# Design review: a minibinder against an Actinomycetes phage tail protein

Target, the phage tail protein or possibly one domain of it: MNRLMVFLDAIRDHLDSHALPPACSVEVTTWAAPVTVALDTDTLPGVVAGLATWAATLDGARVSLWRTPDGARVQLELTGRTPCGIPVRVYGGVPFDPSTFPDLPPQTDQDMPVWLLREWARAGEEAA

Starting binder, 64 residues: NYHIHITIFFFPSAENVEERLRALLEEQEELRRREGLRRVDSESVEIYTEDGRPIVIVVSLVEA

Computed backbone of the complex, before any changes:
Amino acid sequence: MNRLMVFLDAIRDHLDSHALPPACSVEVTTWAAPVTVALDTDTLPGVVAGLATWAATLDGARVSLWRTPDGARVQLELTGRTPCGIPVRVYGGVPFDPSTFPDLPPQTDQDMPVWLLREWARAGEEAA
Amino acid sequence: NYHIHITIFFFPSAENVEERLRALLEEQEELRRREGLRRVDSESVEIYTEDGRPIVIVVSLVEA
């Protein structure tokens, strides 16, 4: 289908043009969120560093948190658009930690400011 | 309303590909449920890079 090939070409070009962290999957669809990238890391420092790197390459970047129904994990999700206008979603999952996420019930979405994502990414770099 | 999802999974080695893929697919299904989507059918194919790393391509038929 021509639309799927457009989205595949777009994400390939984006990945070729930027120094982005490794992905464990890329999904392309003809529906609403045409491109989804899953980061190949499951630690908080790795996920926030990867999402911050992605945010620097996208227009209109927004971040949200989602705690899974069993409560064991939190998905951090970044959305934005490539410079050519393709919507992209990037996410990574980490174990839930009540000291990190003190008011995040299971099955709950919360917005997270992009500046806080960048602050968490900077803090992780300093600890290294 | 049916839509096609093409998911490309990248694995660092052939070790435990089936177990790792199952976990990734379960995570992906959770995202679909969160968005009100349901996978109706899927097919997959496994290919390999020149240095032997597996790539699994899953084509899913998804209902909104």
């Amino acid at each position: 289908m021509n639309r799927l090939m457009v989205f595949l070409d777009a994400i390939r070009d984006h990945l070729d043009s930027h120094a982005l962290p490794p992905a464990c999957s890329v999904e392309v669809t003809t529906w609403a969120a045409p491109v989804t990238v899953a980061l190949d890391t499951d630690t908080l420092p790795g996920v926030v560093a990867g999402l911050a790197t992605w945010a620097a390459t996208l227009d209109g970047a927004r971040v949200s948190l989602w705690r899974t129904p069993d409560g064991a994990r939190v998905q951090l999700e970044l959305t934005g658009r490539t410079p050519c206008g393709i919507p992209v979603r990037v996410y990574g999952g980490v174990p839930f930690d009540p000291s990190t996420f003190p008011d995040l019930p299971p099955q709950t979405d919360q917005d997270m400011p992009v500046w806080l994502l960048r602050e968490w990414a900077r803090a992780g770099e300093e600890a290294a | 309303n049916y839509h096609i999802h093409i998911t490309i999974f990248f694995f660092p080695s052939a070790e435990n590909v089936e177990e790792r893929l199952r976990a990734l697919l379960e995570e992906q299904e959770e995202l679909r449920r969160r968005e009100g989507l349901r996978r109706v059918d899927s097919e997959s194919v496994e290919i390999y890079t020149e240095d032997g790393r597996p790539i699994v391509i899953v084509v899913s038929l998804v209902e909104a």

The site had two adjoining parts. The binder's first strand paired through backbone hydrogen bonds with the target strand running from Cys24 to Thr29. The binder's first helix lay across the target's sheet, meeting the aromatic rings of Trp66 and Tyr91 and the charges of Glu27, Glu77, Arg89 and Asp109. Just beyond the paired strand, a target loop presented Trp31.

All structures and binding effects described here were predicted by computation, and none was measured in a laboratory. Each variant was made from the running best, initially the starting binder, and compared with it.

## The helix and the paired strand

L24E replaced a leucine in the binder's helix that only grazed target Cys24. The substitution was predicted to disfavor binding. The glutamate rested against Cys24, while binder Ile4 lost contact with target Leu4. A charge may have been poorly suited beside the largely nonpolar cysteine, although contacts shifted elsewhere too.

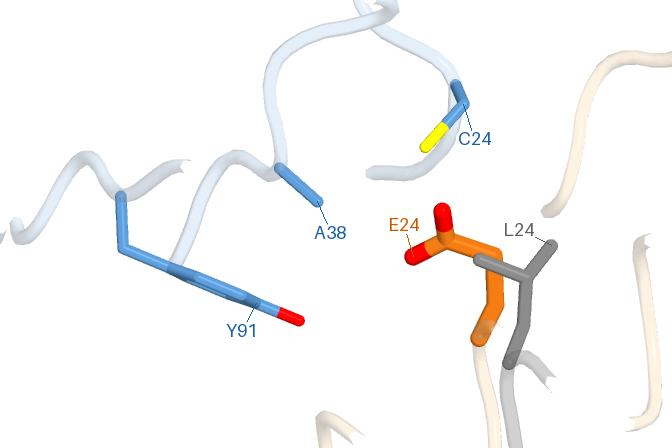
L24E beside target Cys24, Ala38 and Tyr91, with the old side chain gray, the new one orange and target residues blue. Each close-up shows one of several predicted models, with close polar atoms joined by dashes; the text goes by what most predictions agree on, which may be fewer bonds.

T7K changed a threonine in the binder's strand that lay against target Glu27 and hydrogen-bonded to it. The computed outcome was a less stable complex. Lysine still touched that glutamate but formed neither the hydrogen bond nor a salt bridge, and binder Gln28 lost its own bond to it. A well-placed hydroxyl apparently mattered more than an opposite charge.

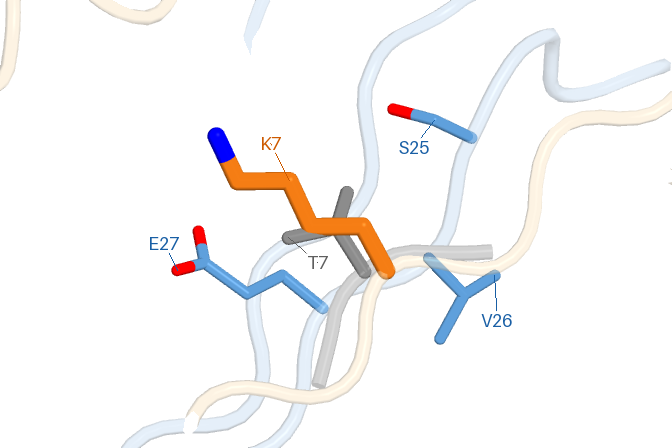
T7K with target Ser25, Val26 and Glu27.

E30L replaced a glutamate in the binder's helix that rested on target Trp66 and Pro69. It made predicted binding stronger and became the running best. Leucine touched the same residues, so the gain probably came from covering a nonpolar patch with a side chain of similar size, without the cost of drawing a charge out of water.

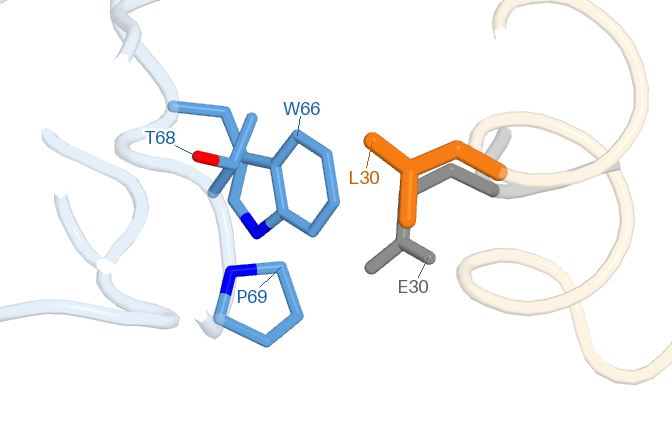
E30L with target Trp66, Thr68 and Pro69.

## Along the strand and across the sheet

H3Y altered a histidine early in the binder's strand that leaned on target Trp31. Its predicted influence on binding was neutral, and His3 stayed. Tyrosine reached target Thr30 as well as Trp31, which suggested that either ring served and the extra contact added little.

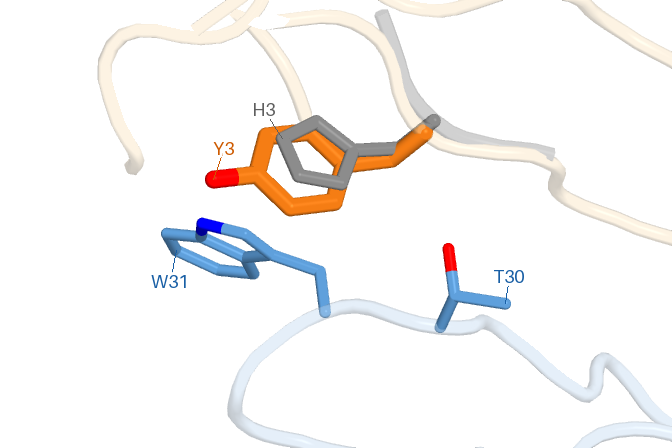
H3Y with target Thr30 and Trp31.

I6K replaced a binder strand isoleucine that nestled against target Leu4 and Val28, its backbone bonded to the latter. The modelled complex was destabilized. Lysine preserved the backbone hydrogen bond but lost the side-chain packing, and binder Ile4 also left Leu4. Strand pairing seemed to need the support of nonpolar side chains.

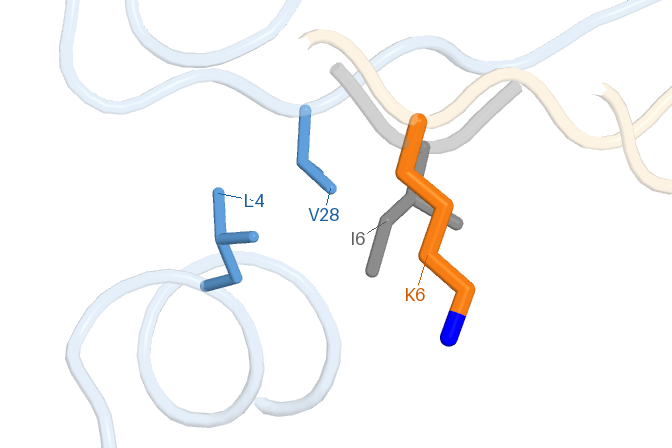
I6K with target Leu4 and Val28.

E35I exchanged a binder helix glutamate that formed a salt bridge with target Arg89. Binding was predicted to be weaker. Isoleucine found no consistent contact with the target, so the missing charge pair was the likeliest cause.

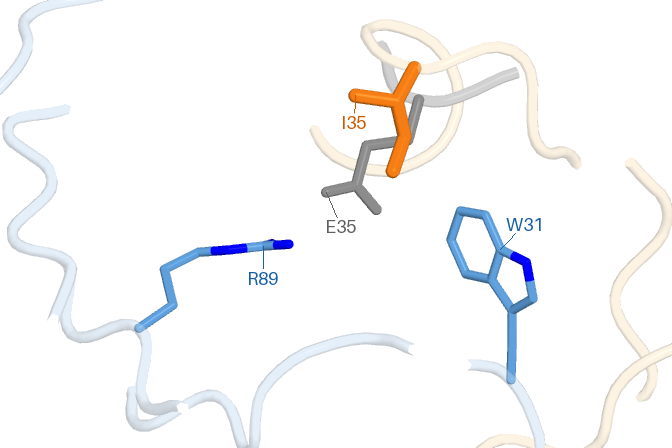
E35I with target Trp31 and Arg89.

I8Q changed a binder strand isoleucine whose backbone paired with target Val26. In the predictions, this disfavored binding. The backbone bond survived, but binder Ile4 lost its contact with target Leu4. Glutamine is more polar than isoleucine and less inclined to form a strand, so it may have supported this segment less well.

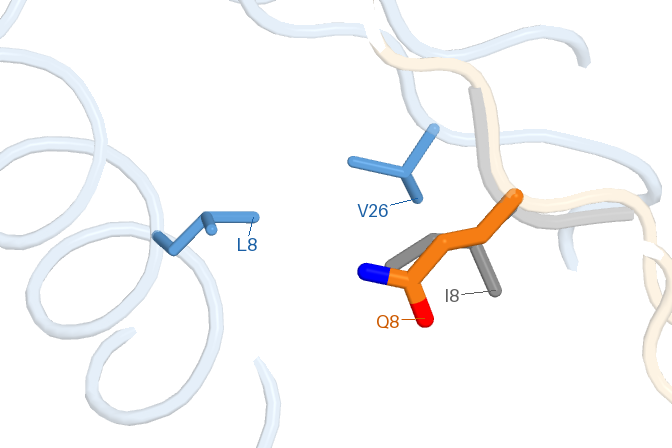
I8Q with target Leu8 and Val26.

T7W put tryptophan in place of the binder threonine that hydrogen-bonded to target Glu27. The predicted outcome was a greatly destabilized complex. The binder could not be placed reliably, leaving no new contacts to interpret. Plausibly, the large ring crowded the interface while also removing the hydroxyl's bond.

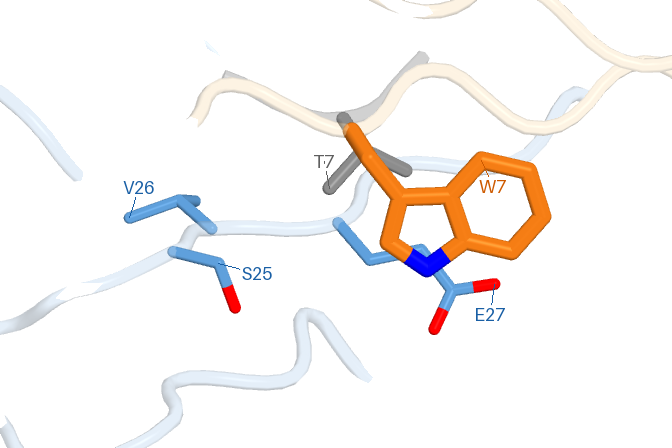
T7W with target Ser25, Val26 and Glu27.

L24W enlarged the binder helix leucine that brushed target Cys24. It made computed binding weaker. Tryptophan settled against Cys24 and nothing shifted elsewhere, so the contacts did not explain the loss. As with glutamate at this position, fuller contact with the cysteine brought no net benefit.

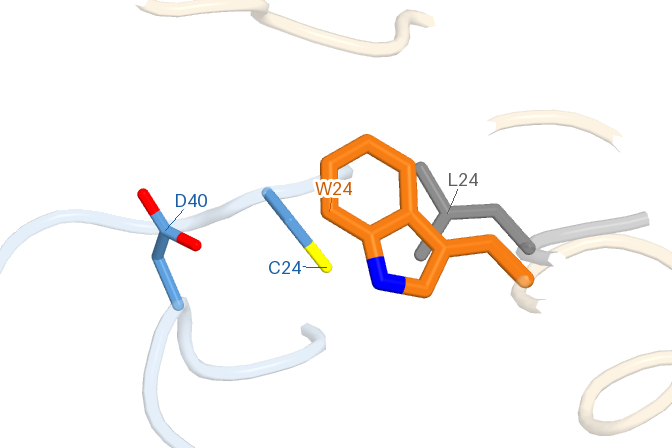
L24W with target Cys24 and Asp40.

T7R substituted arginine for binder Thr7, the strand's hydrogen-bond partner for target Glu27. This was predicted to disfavor binding. Like lysine, arginine lay against the glutamate without bonding to it. Binder Gln28 switched its hydrogen bond to target Ser25, and binder Arg34 lost its salt bridge to target Glu77. Long side chains here appeared to disturb a polar network that threonine fitted.

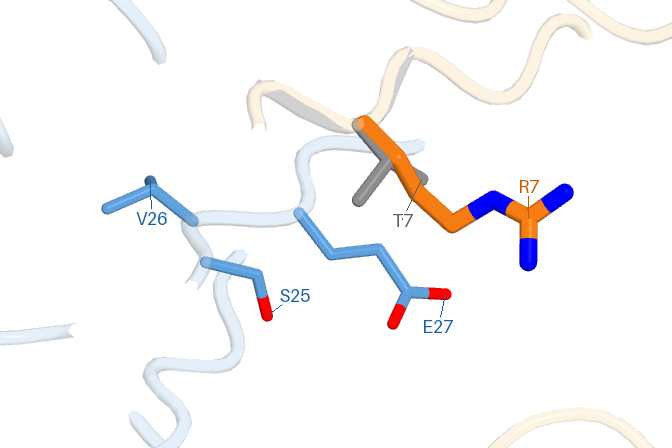
T7R with target Ser25, Val26 and Glu27.

## The helix face and the binder's tail

R34F replaced a binder helix arginine that lay on target Trp66 and formed salt bridges with target Glu77 and Asp109. The complex was computed to be far less stable. No dependable binding arrangement emerged. Phenylalanine could in principle pack against tryptophan, but it offered nothing to the acidic residues, which probably accounted for the loss.

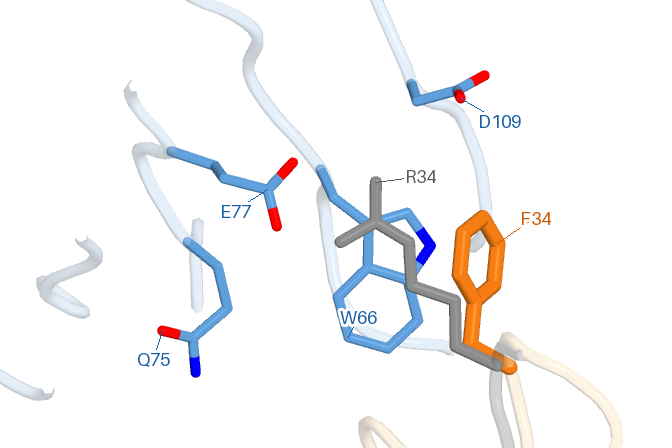
R34F with target Trp66, Gln75, Glu77 and Asp109.

A64F changed the binder's C-terminal alanine, which touched target Trp31. Predicted binding became weaker. Phenylalanine held no lasting contact with the target, and binder Leu37 also came away from Trp31. The bulky ring may have unsettled the packing around that tryptophan.

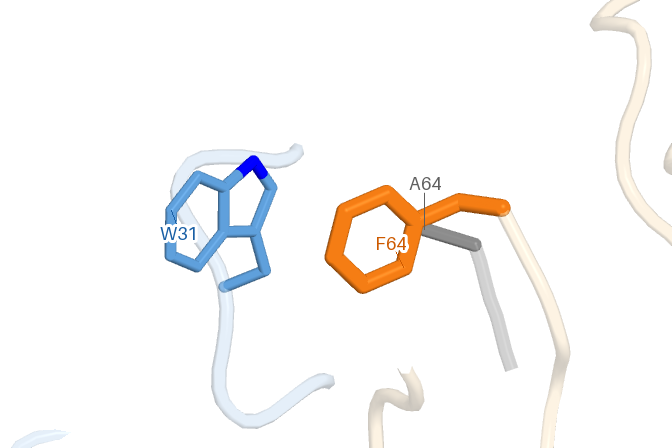
A64F with target Trp31.

L31Q replaced a binder helix leucine that sat against target Arg89 and Tyr91. It had a neutral influence on modelled binding and was not carried forward. Glutamine gave up that packing and hydrogen-bonded to target Gln75, while binder Arg34 lost its bridge to target Glu77. The new bond may have roughly offset the losses.

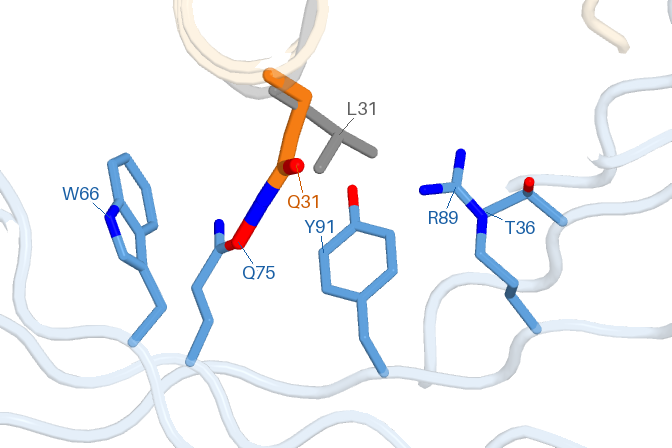
L31Q with target residues including Gln75, Arg89 and Tyr91.

R34L put leucine where the binder's arginine spanned target Trp66, Glu77 and Asp109. The outcome was a severe predicted destabilization, with no trustworthy placement of the binder. Neither an aromatic nor an aliphatic side chain had stood in for arginine, which pointed to a need for its positive charge and reach.

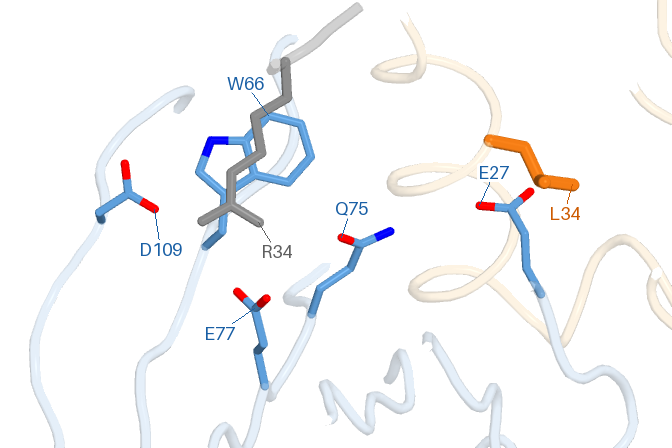
R34L laid onto the earlier design's pose, with target Glu27, Trp66, Gln75, Glu77 and Asp109.

L30Y changed the leucine introduced earlier in the binder's helix, which covered target Trp66 and Pro69. It made predicted binding much weaker. Tyrosine kept those contacts, reached target Thr68 and hydrogen-bonded to target Asp70, so its own contacts did not explain the result. The larger ring may have displaced the binder, since packing on target Leu4 and Tyr91 diminished, but milder setbacks had shown the same shifts.

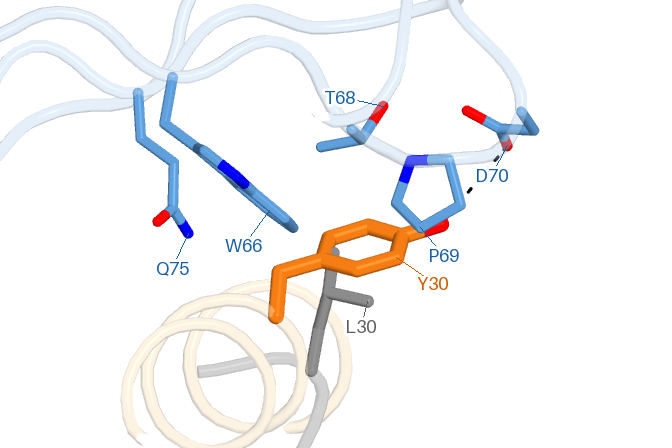
L30Y with target Trp66, Thr68, Pro69, Asp70 and Gln75.

## Around target Arg89 and Trp31

E35D shortened the acidic side chain in the binder's helix that paired with target Arg89. The substitution was predicted to favor binding and joined E30L in the running best. Aspartate retained the salt bridge, although binder Arg34 now lay near the like charge of Arg89, and binder Ile4 moved from target Leu4 to Thr30. The contacts gave no clear reason for the gain, but a shorter acid may have sacrificed less flexibility in forming the bridge.

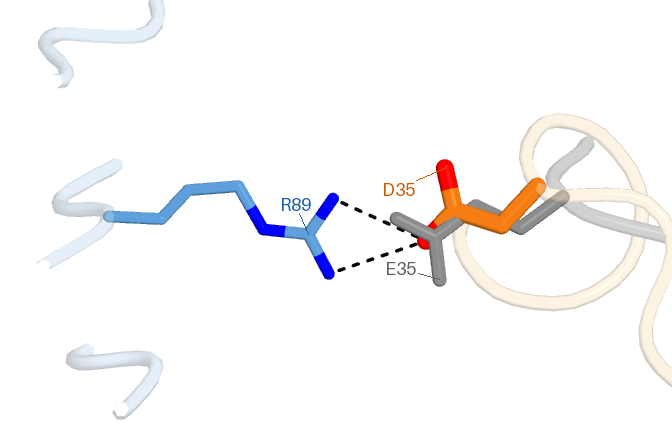
E35D with target Arg89.

L37V shortened a binder loop leucine that rested against target Trp31. The computed outcome was a less stable complex. Valine made no persistent contact with the target, presumably because it could not reach the ring despite being nonpolar too.

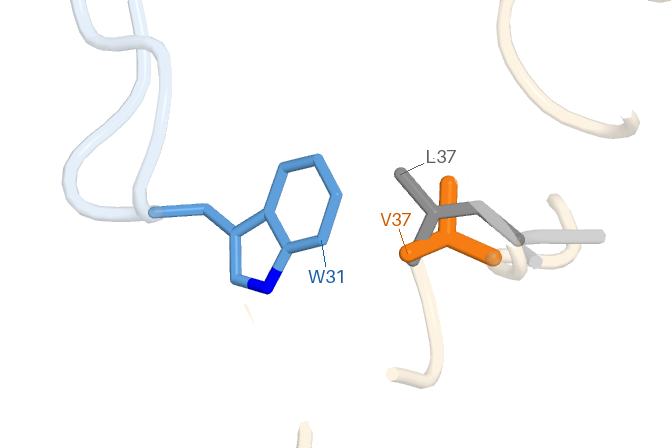
L37V with target Trp31.

H5F replaced a binder strand histidine that hydrogen-bonded to target Glu27 and Trp31 and lay against target Glu27 and Thr29. It made predicted binding stronger and was kept. Phenylalanine gave up the hydrogen bonds but held the packing and extended it to Trp31. Nearby, binder His3 gained a hydrogen bond to the backbone of target Thr30, and binder Ile4 returned to target Leu4. Aromatic contact and a better-seated strand probably outweighed the lost bonds.

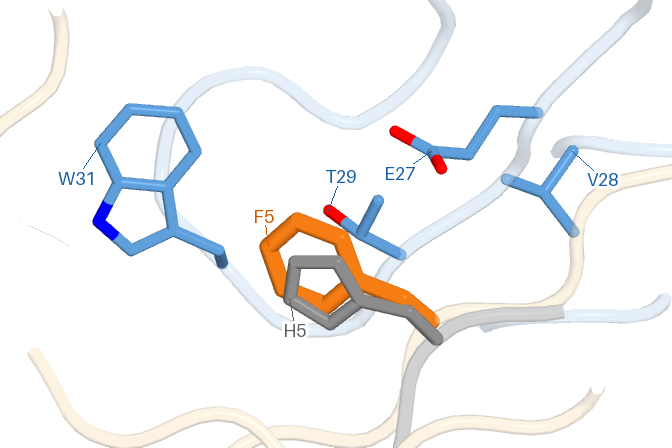
H5F with target Glu27, Val28, Thr29 and Trp31.

## The interface as a whole

The best design overall carried E30L, E35D and H5F. It was predicted to bind far better than the starting binder, and its interface was modelled with confidence.

Final binder: NYHIFITIFFFPSAENVEERLRALLEEQELLRRRDGLRRVDSESVEIYTEDGRPIVIVVSLVEA

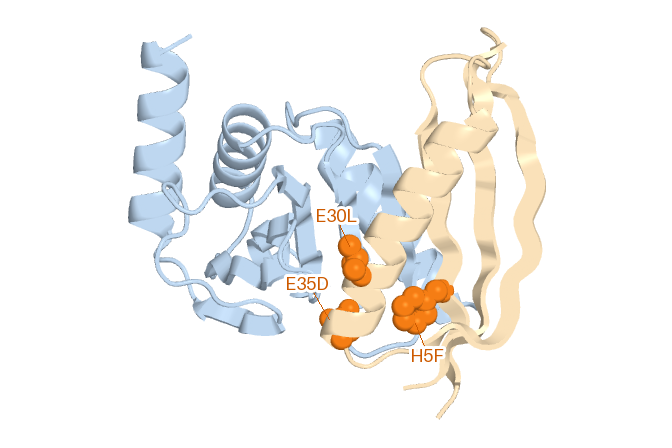
The whole final complex, with the target pale blue, the binder pale orange and the side chains changed by H5F, E30L and E35D as orange spheres.

The predictions favored a binder strand paired along target Cys24 to Thr30, with side chains matched to each neighbor. On the binder, that meant phenylalanine at position 5 beside target Trp31, nonpolar isoleucines at positions 6 and 8, and a small threonine at position 7 bonding to target Glu27. In the binder's loop, position 37 was better served by leucine than by the shorter valine.

On the binder's helix, the predictions favored a medium-sized nonpolar residue at position 30 over target Trp66, arginine at position 34 reaching target Glu77 and Asp109, and an acid at position 35, preferably aspartate, facing target Arg89. Binder positions 3 and 31 each tolerated the one alternative tried.

The largest predicted penalties came from making binder position 34 nonpolar or placing a large aromatic ring at position 7 or 30. The predictions also argued against long basic residues at binder position 7, polar or charged replacements for Ile6 and Ile8, glutamate or tryptophan at position 24, and a bulky ring at position 64. Overall, they favored side chains of fitting size and polarity over those that simply touched more of the target.